# Side-chain swaps in a minibinder against a MarR family regulator

The target was a MarR family transcriptional regulator from Actinomycetota.

Target sequence: MYVEYDGAMHSVEEFRYLVLAAQREGARALAGALKPHGLTPSQAEAIAVLRDAGRPLAVREIGERLVCEGGSPSRLMATLAEKGLVQSTPGSTDRRTTLQSLTNEGRKAAHTVSQIEQDLYSNLNAVLSDNELEAALPALRSLVAQLPAGQALRRRIEDRI

Starting binder: SKLEKFIKALDGFDLSNDDYEDLVFFFDRGLKFGELAIQEGLDFVAENLSEDVYNAFYYYIYNS

Predicted structure:
Amino acid sequence: MYVEYDGAMHSVEEFRYLVLAAQREGARALAGALKPHGLTPSQAEAIAVLRDAGRPLAVREIGERLVCEGGSPSRLMATLAEKGLVQSTPGSTDRRTTLQSLTNEGRKAAHTVSQIEQDLYSNLNAVLSDNELEAALPALRSLVAQLPAGQALRRRIEDRI
Amino acid sequence: SKLEKFIKALDGFDLSNDDYEDLVFFFDRGLKFGELAIQEGLDFVAENLSEDVYNAFYYYIYNS
């Protein structure tokens, strides 16, 4: 790609940095809200995945649904098990797989995560109107549609139908 | 399928269930999303598992 600068910022460059800025500021706000509850953003996302699926999930199925974290899904789930938030059973078809579900404490944590999410979404809606959100979504969807995080989001959307 | 062949090859290693599940996850992601995802899987294996497992991952992901 050939780019010639005239001293002004091109729309592609501005878009790239706006996405980065929004992600970094949003991630900081989320981490701050979760910290008093002893949760990281990745842990909260895994809890939300299990809440929304409505059934036990294999570790690979959880990994396929993570938007915010691209690391080892089994290691993430182990941290939640250490906190008593998830429990596991061997898979009936493949004993090497484990099915993950929320414990009672995990369901309490899921409620807390939901409240934090609602507060963050209300704050976002105070800044961006519904019309502005509708206008922005198609471009963002196109950006991620064929990427791992976009496919993870699609699975999360499907779970909530 | 390539995934099934890789899973069969994993029978030859002494893997924890966690390592098995991570390997299947990363390999499947590499198949679906290509080189960047493949490299993330190879990096995970290089950091956490044996060279023999790395060589198996490399062989099966690229030889199709």
């Amino acid at each position: 790609m050939y780019v010639e600068y005239d001293g002004a910022m091109h729309s592609v460059e501005e878009f790239r940095y706006l996405v980065l800025a929004a992600q970094r500021e949003g991630a900081r706000a989320l981490a701050g809200a979760l910290k008093p509850h002893g949760l990281t953003p990745s842990q909260a996302e895994a809890i939300a995945v299990l809440r929304d699926a409505g059934r036990p999930l294999a570790v690979r199925e959880i990994g396929e649904r993570l938007v915010c974290e691209g690391g080892s899904p089994s290691r993430l789930m182990a941290t939640l098990a250490e906190k008593g938030l998830v429990q596991s059973t061997p898979g009936s078809t493949d004993r090497r797989t484990t099915l993950q579900s929320l414990t009672n404490e995990g369901r309490k944590a899921a409620h807390t995560v939901s409240q934090i999410e609602q507060d963050l979404y209300s704050n976002l809606n105070a800044v961006l109107s519904d019309n502005e959100l509708e206008a922005a979504l198609p471009a963002l969807r196109s950006l991620v549609a064929q990427l791992p995080a976009g496919q993870a989001l699609r699975r999360r959307i499907e779970d909530r139908i | 399928s390539k995934l099934e062949k890789f899973i069969k090859a994993l029978d030859g290693f002494d893997l924890s269930n966690d390592d098995y599940e991570d390997l299947v996850f990363f390999f499947d992601r590499g198949l679906k999303f290509g080189e960047l995802a493949i490299q993330e899987g190879l990096d995970f294996v290089a950091e956490n598992l044996s060279e023999d497992v790395y060589n198996a991952f490399y062989y099966y992901i690229y030889n199709s």

All structures and outcomes here came from comparing computer predictions, and none was measured.

## Design 1: F33K

The binder's Phe33, in helix 2, lay against Leu147, Pro148 and Gln151 of the target. Swapping it for lysine was predicted to diminish binding sharply relative to the starting design, and no reliable pose emerged. Lysine probably gave up the ring's packing while bringing positive charge toward the target's Arg155.

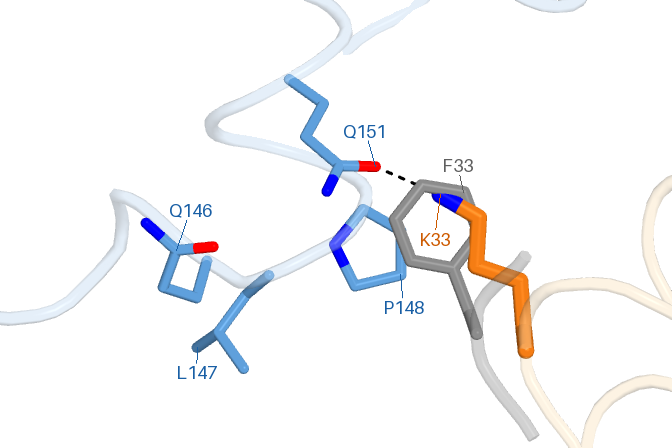
F33K near Leu147, Pro148 and Gln151, with the old side chain in gray, the new one in orange and target residues in blue. Throughout, dashed lines are the polar contacts of just the one model drawn; the text counts only contacts that most of the models share.

## Design 2: F33D

The same Phe33 was next swapped for aspartate. Predicted affinity rose, and this became the running best. Asp33 still touched the target's Gln151 and formed a salt bridge with Arg155, while the binder's Lys32 no longer sat close to that arginine. The favorable charge pairing likely outweighed the lost packing on Leu147 and Pro148.

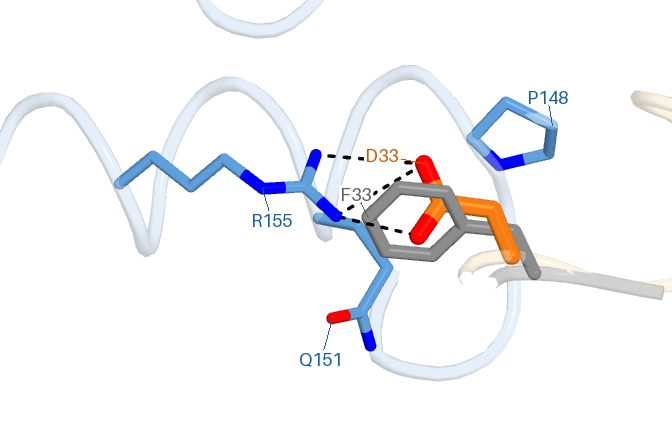
F33D with target Pro148, Gln151 and Arg155, the old binder overlaid on the new pose.

## Design 3: D22K

Asp22, in the binder's helix 2, hydrogen-bonded to the target's Ser72 and Ser74, including the Ser74 backbone. With lysine there, the design ranked far worse than the running best and had no dependable pose. A short carboxylate suits the donors at this start of a target helix, and lysine cannot accept their hydrogen bonds.

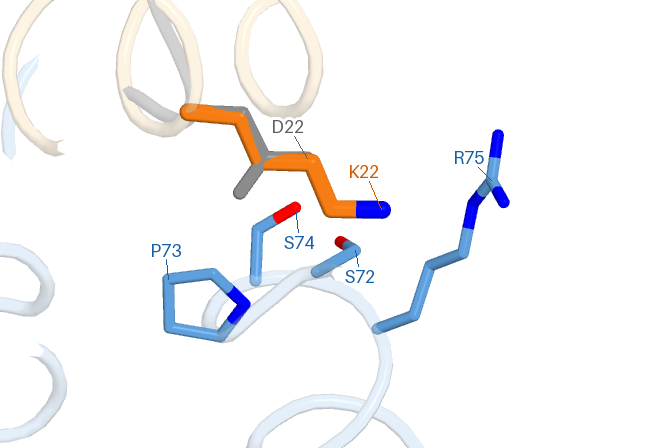
D22K overlaid on the earlier pose, beside target Ser72, Pro73, Ser74 and Arg75.

## Design 4: E21L/A37L

The binder's Glu21 packed against target Val59, Thr97 and Thr98 and hydrogen-bonded to Thr98, backbone included. Ala37, in helix 3, touched the target's Pro148. Turning both into leucine was expected to reduce affinity greatly, and the binder could not be placed with confidence. Lost hydrogen bonds at 21 or crowding at 37 could each have been responsible.

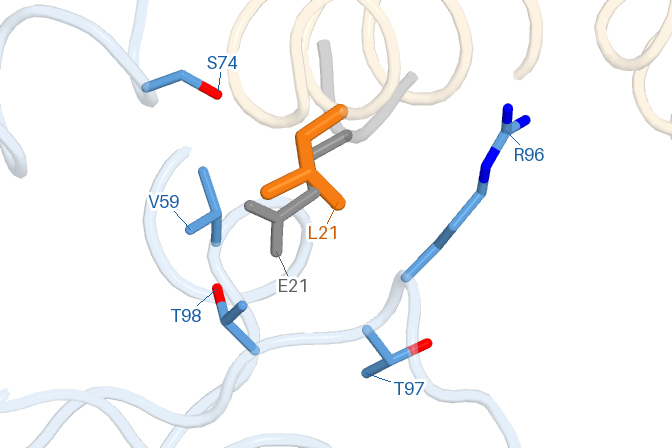
The E21L swap with target Val59, Arg96, Thr97 and Thr98.

## Design 5: A37L

Here only Ala37, the small contact with the target's Pro148, became leucine. Predicted affinity fell steeply, again without a trustworthy pose. There may be little room for more than a methyl group here. Since this swap was damaging alone, the previous design revealed little about position 21.

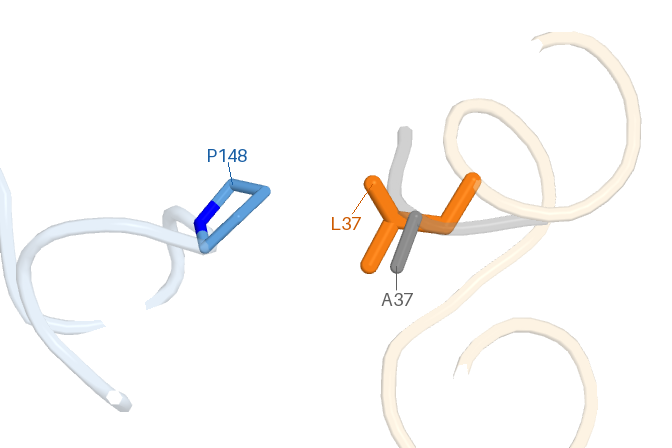
A37L next to the target's Pro148.

## Design 6: D18Q/F25W

The binder's Asp18 rested on target Ser74 and made a backbone hydrogen bond with it, while Phe25 packed against Arg60, Gly63, Glu64 and Pro73. Glutamine and tryptophan in their places ranked much worse, leaving the pose uncertain. The larger indole may not have fitted the site, but its effect could not be separated from that of D18Q.

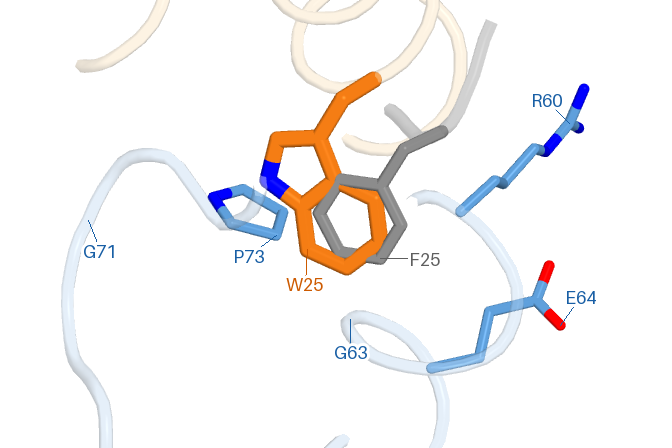
The F25W swap among target Arg60, Gly63, Glu64 and Pro73.

## Design 7: F25H

Phe25, with its four target neighbors, was swapped alone for histidine. Predicted affinity was far lower. His25 still reached the target's Arg60, Gly63 and Pro73 but no longer Glu64. A smaller, more polar ring probably covered the flat glycine and proline surface less well.

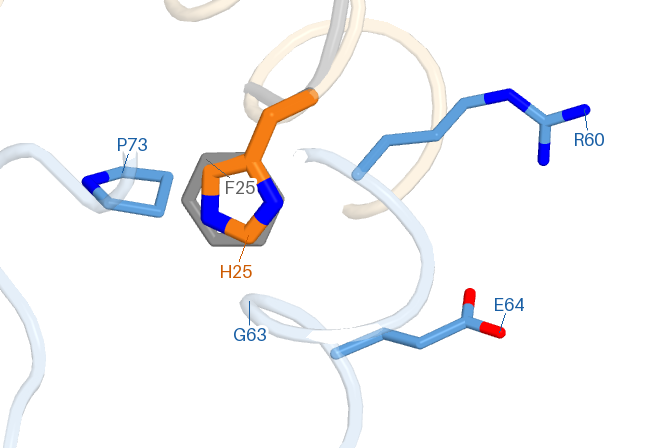
F25H with target Arg60, Gly63, Glu64 and Pro73.

## Design 8: N48I

Asn48, in the binder's helix 3, hydrogen-bonded to the target's Arg75. Isoleucine there was predicted to diminish binding, though less severely than the earlier losses. Ile48 made no consistent target contact, presumably because a hydrocarbon side chain cannot accept a hydrogen bond from arginine.

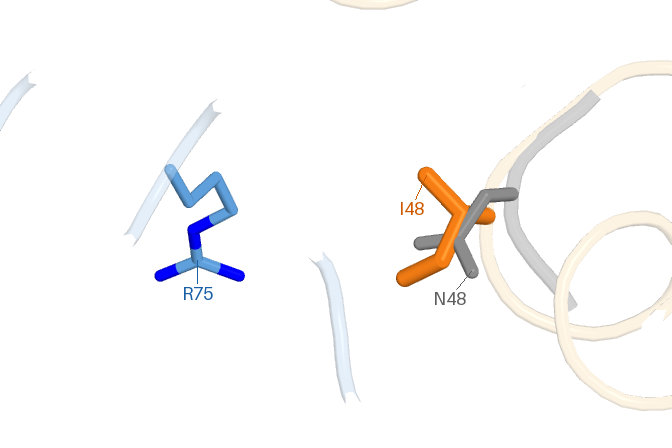
N48I beside the target's Arg75.

## Design 9: R29T/L36A

The binder's Arg29 only grazed the target's Pro148, whereas Leu36 in helix 3 packed against it. Shortening them to threonine and alanine was expected to reduce affinity substantially, and no convincing pose resulted. Uncovering the proline is a plausible cause, although neither swap was tried alone.

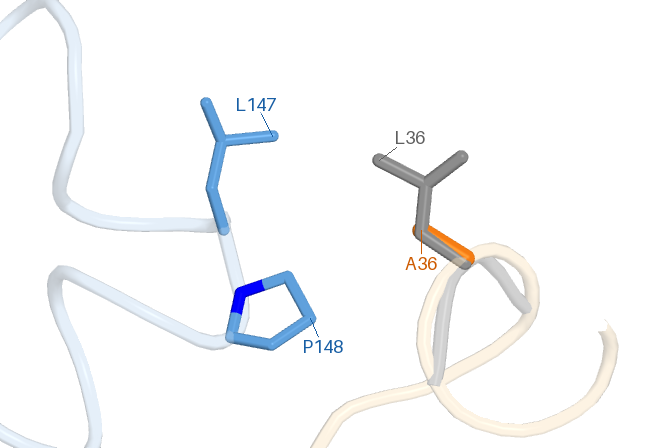
L36A overlaid on the earlier pose, near target Leu147 and Pro148.

## Design 10: K32E/A37H

Lys32 of the binder formed a salt bridge with the target's Glu64, and Ala37 touched Pro148. With glutamate and histidine in those positions, predicted affinity fell a long way and the pose was unresolved. Both swaps were suspect: Glu32 would face a like charge, and His37 added bulk where leucine had already fared badly.

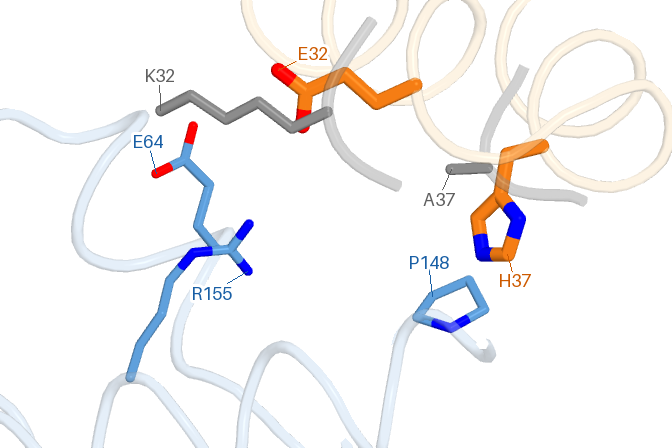
K32E/A37H with target Glu64, Pro148 and Arg155.

## Design 11: Y20R

The binder's Tyr20, in helix 2, hydrogen-bonded to Asp94 and packed against Asp94 and Arg96 in a target loop. Arginine in its place ranked far worse, with no reliable pose. It might have paired with Asp94, but it probably lost the ring's packing and was repelled by Arg96.

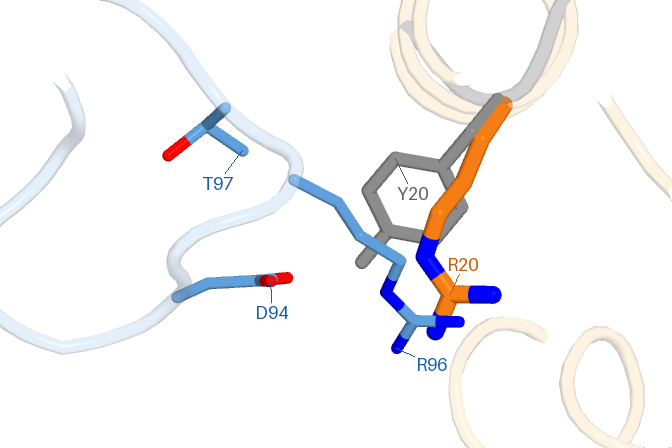
Y20R overlaid on the earlier pose, by target Asp94, Arg96 and Thr97.

## Design 12: Y20L

Tyr20, the partner of target Asp94 and Arg96, was then swapped for leucine. Again predicted affinity was much lower and the placement uncertain. Leucine added no charge, so repulsion could not explain both results. This loop appeared to favor a flat ring carrying a hydroxyl.

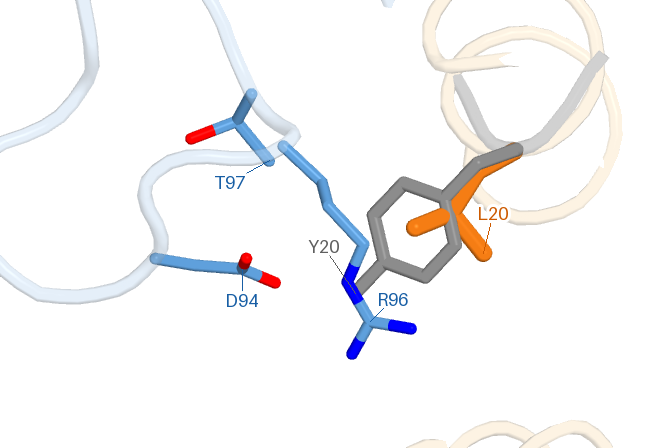
Y20L overlaid on the earlier pose, by target Asp94, Arg96 and Thr97.

## Design 13: L36Y/F44L

In the binder's helix 3, Leu36 lay on the target's Pro148 and Phe44 just brushed Ser72. Swapping them for tyrosine and leucine was predicted to diminish binding heavily, and no firm pose was found. Tyrosine may have fitted poorly against the proline, or losing Phe44 may have disturbed the binder's own packing.

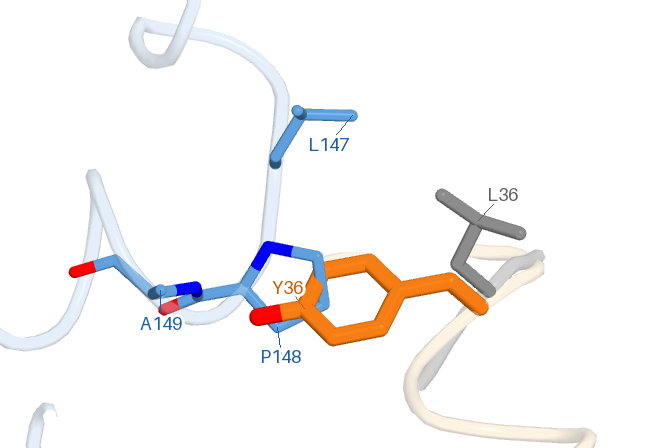
L36Y overlaid on the earlier pose, near target Leu147, Pro148 and Ala149.

## Design 14: E21L/N48E

The binder's Glu21, hydrogen-bonded to target Thr98, became leucine, and Asn48, hydrogen-bonded to Arg75, became glutamate. The pair ranked far worse than the running best. Glu48 did form a salt bridge with Arg75, but Leu21 only skimmed its target neighbors, and the binder's Tyr20 stopped packing on Asp94. Losing the Thr98 hydrogen bonds was the likelier cause, though the swaps were not separated.

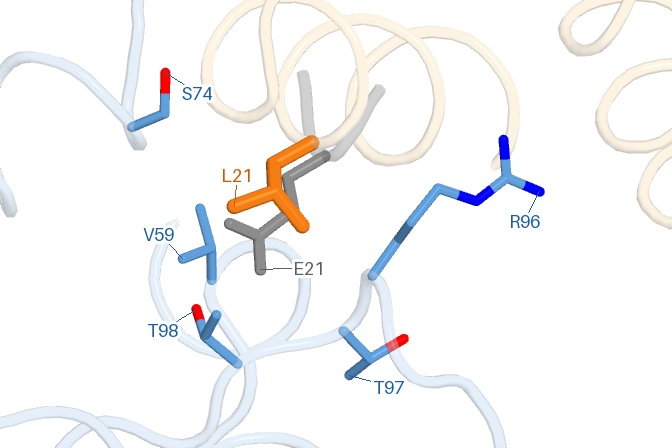
The E21L swap with target Val59, Ser74, Arg96, Thr97 and Thr98.

## Design 15: D22S/L36R

The binder's Asp22, bonded to target Ser72 and Ser74, became serine, while Leu36 on Pro148 became arginine. Predicted affinity fell drastically, with no credible pose. Serine was probably too short to reproduce the carboxylate's network, and arginine put charge on a nonpolar contact. Either could have sufficed.

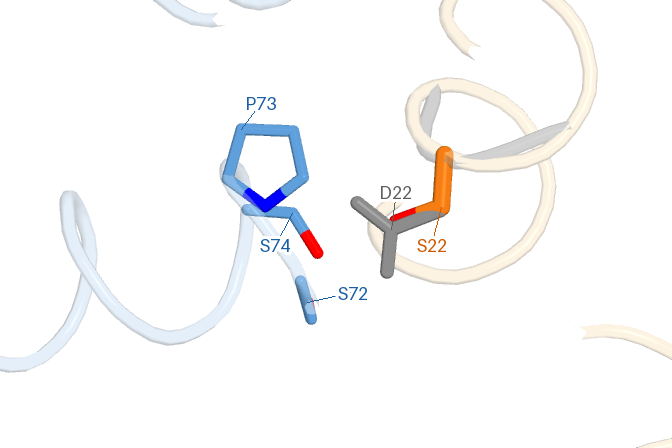
D22S overlaid on the earlier pose, beside target Ser72, Pro73 and Ser74.

## Design 16: D33N

The binder's Asp33 touched target Gln151 and formed a salt bridge with Arg155. Its neutral counterpart, asparagine, was expected to reduce affinity greatly. Asn33 hydrogen-bonded to Gln151 and touched Pro148, but the salt bridge vanished, and the binder's Leu36 and Ala37 came off Pro148. Asparagine apparently offered neither aspartate's charge nor phenylalanine's broad packing.

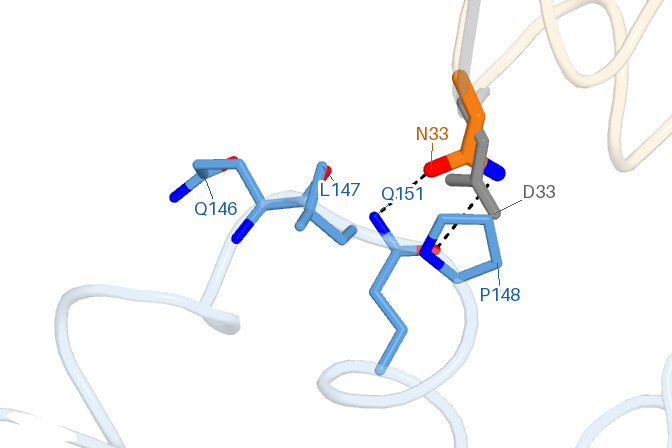
D33N with target Leu147, Pro148 and Gln151, the old binder overlaid on the new pose.

## Design 17: F25S

The binder's Phe25, lying across target Arg60, Gly63, Glu64 and Pro73, was cut down to serine. This ranked much worse and gave no dependable pose. Together with the histidine result, it suggested that this patch needs a sizable nonpolar ring.

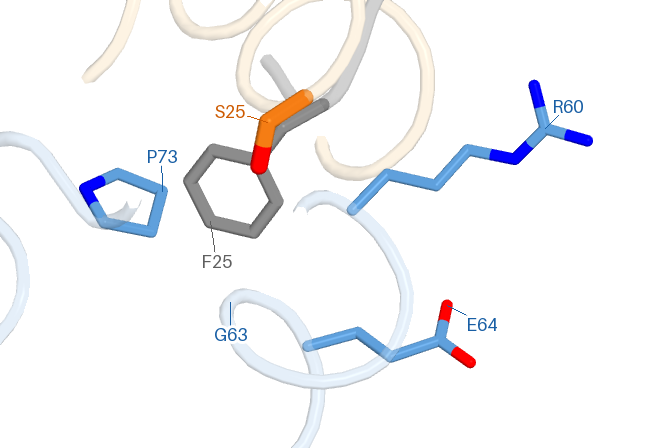
F25S with target Arg60, Gly63, Glu64 and Pro73.

## Design 18: E21Q/L49F

The binder's Glu21, which packed on target Val59, Thr97 and Thr98 and hydrogen-bonded to Thr98, became glutamine. Leu49, a binder loop residue with no consistent target contact, became phenylalanine. Predicted affinity was higher, and both swaps joined F33D in the running best.

Gln21 kept the Thr98 hydrogen bonds and packed on Val59, Arg96 and Thr97. Elsewhere on the binder, Tyr20 gained a hydrogen bond to target Arg96, Asn17 packed on that arginine, and Phe44 settled against Ser72. Phe49 made no lasting target contact. The amide may have suited the loop better, or Phe49 may have adjusted the binder's fold, so neither swap could take the credit alone.

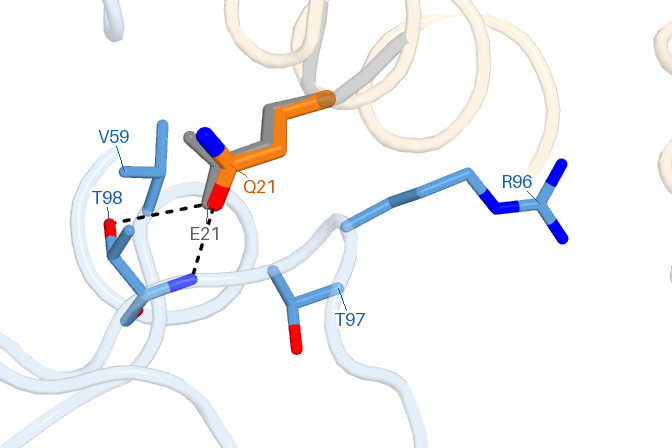
The E21Q swap with target Val59, Arg96, Thr97 and Thr98.

## Design 19: N17Q/F26I

In the binder's helix 2, Asn17 packed on target Arg96, and Phe26 lightly touched Gly70, Gly71 and Pro73. Glutamine and isoleucine there were predicted to diminish binding severely, and the pose became unreliable. Such modest contacts did not explain a loss this large.

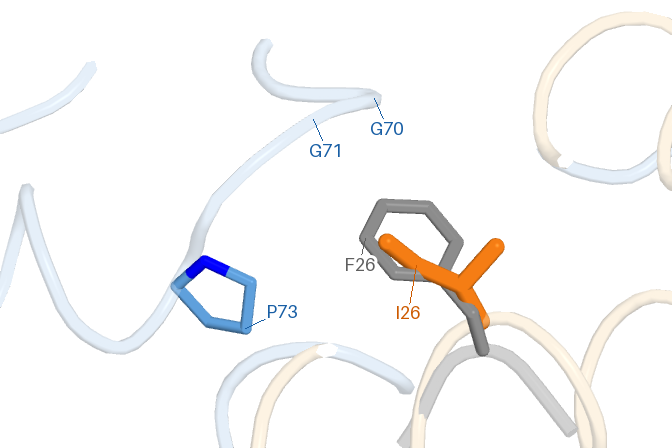
The F26I swap near target Gly70, Gly71 and Pro73.

## What the predictions favor for this target

The best design overall was Design 18, carrying E21Q/F33D/L49F. It ranked better than the start and had a confidently predicted interface.

Final binder: SKLEKFIKALDGFDLSNDDYQDLVFFFDRGLKDGELAIQEGLDFVAENFSEDVYNAFYYYIYNS

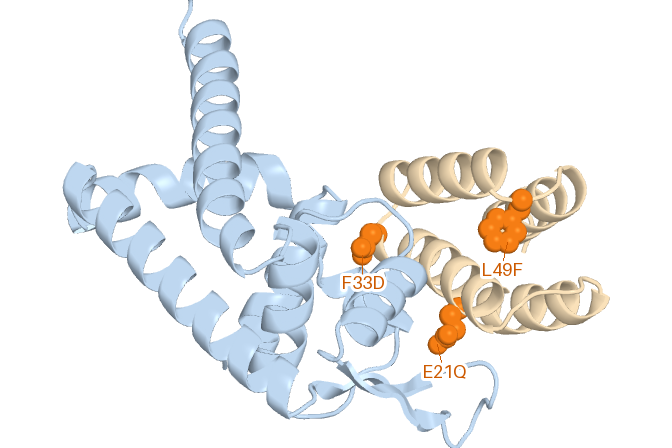
The final complex, with the target in pale blue, the binder in pale orange and the side chains that differ from the start as orange spheres.

The predictions favor an interface carried by the binder's helix 2. They support tyrosine at 20 against the target's Asp94 and Arg96, glutamine or glutamate at 21 to hydrogen-bond with Thr98, and aspartate at 22 for Ser72 and Ser74. Phenylalanine suits position 25, over Gly63 and Pro73, and position 33 did best with a negative charge facing Arg155.

In helix 3, the predictions favor a small residue at 37 beside the target's Pro148 and a hydrogen-bond acceptor at 48 near Arg75, although that last contact was not evident in the final model. Keeping the binder's Leu36 on Pro148 and Lys32 opposite Glu64 also looks sensible, but both were changed only in pairs.

The swaps to avoid, on these predictions, are those that put positive charge at 20, 22 or 33, neutralize Asp33 to asparagine, shrink the ring at 25, add bulk at 37, or trade a hydrogen-bonding side chain for a purely hydrophobic one.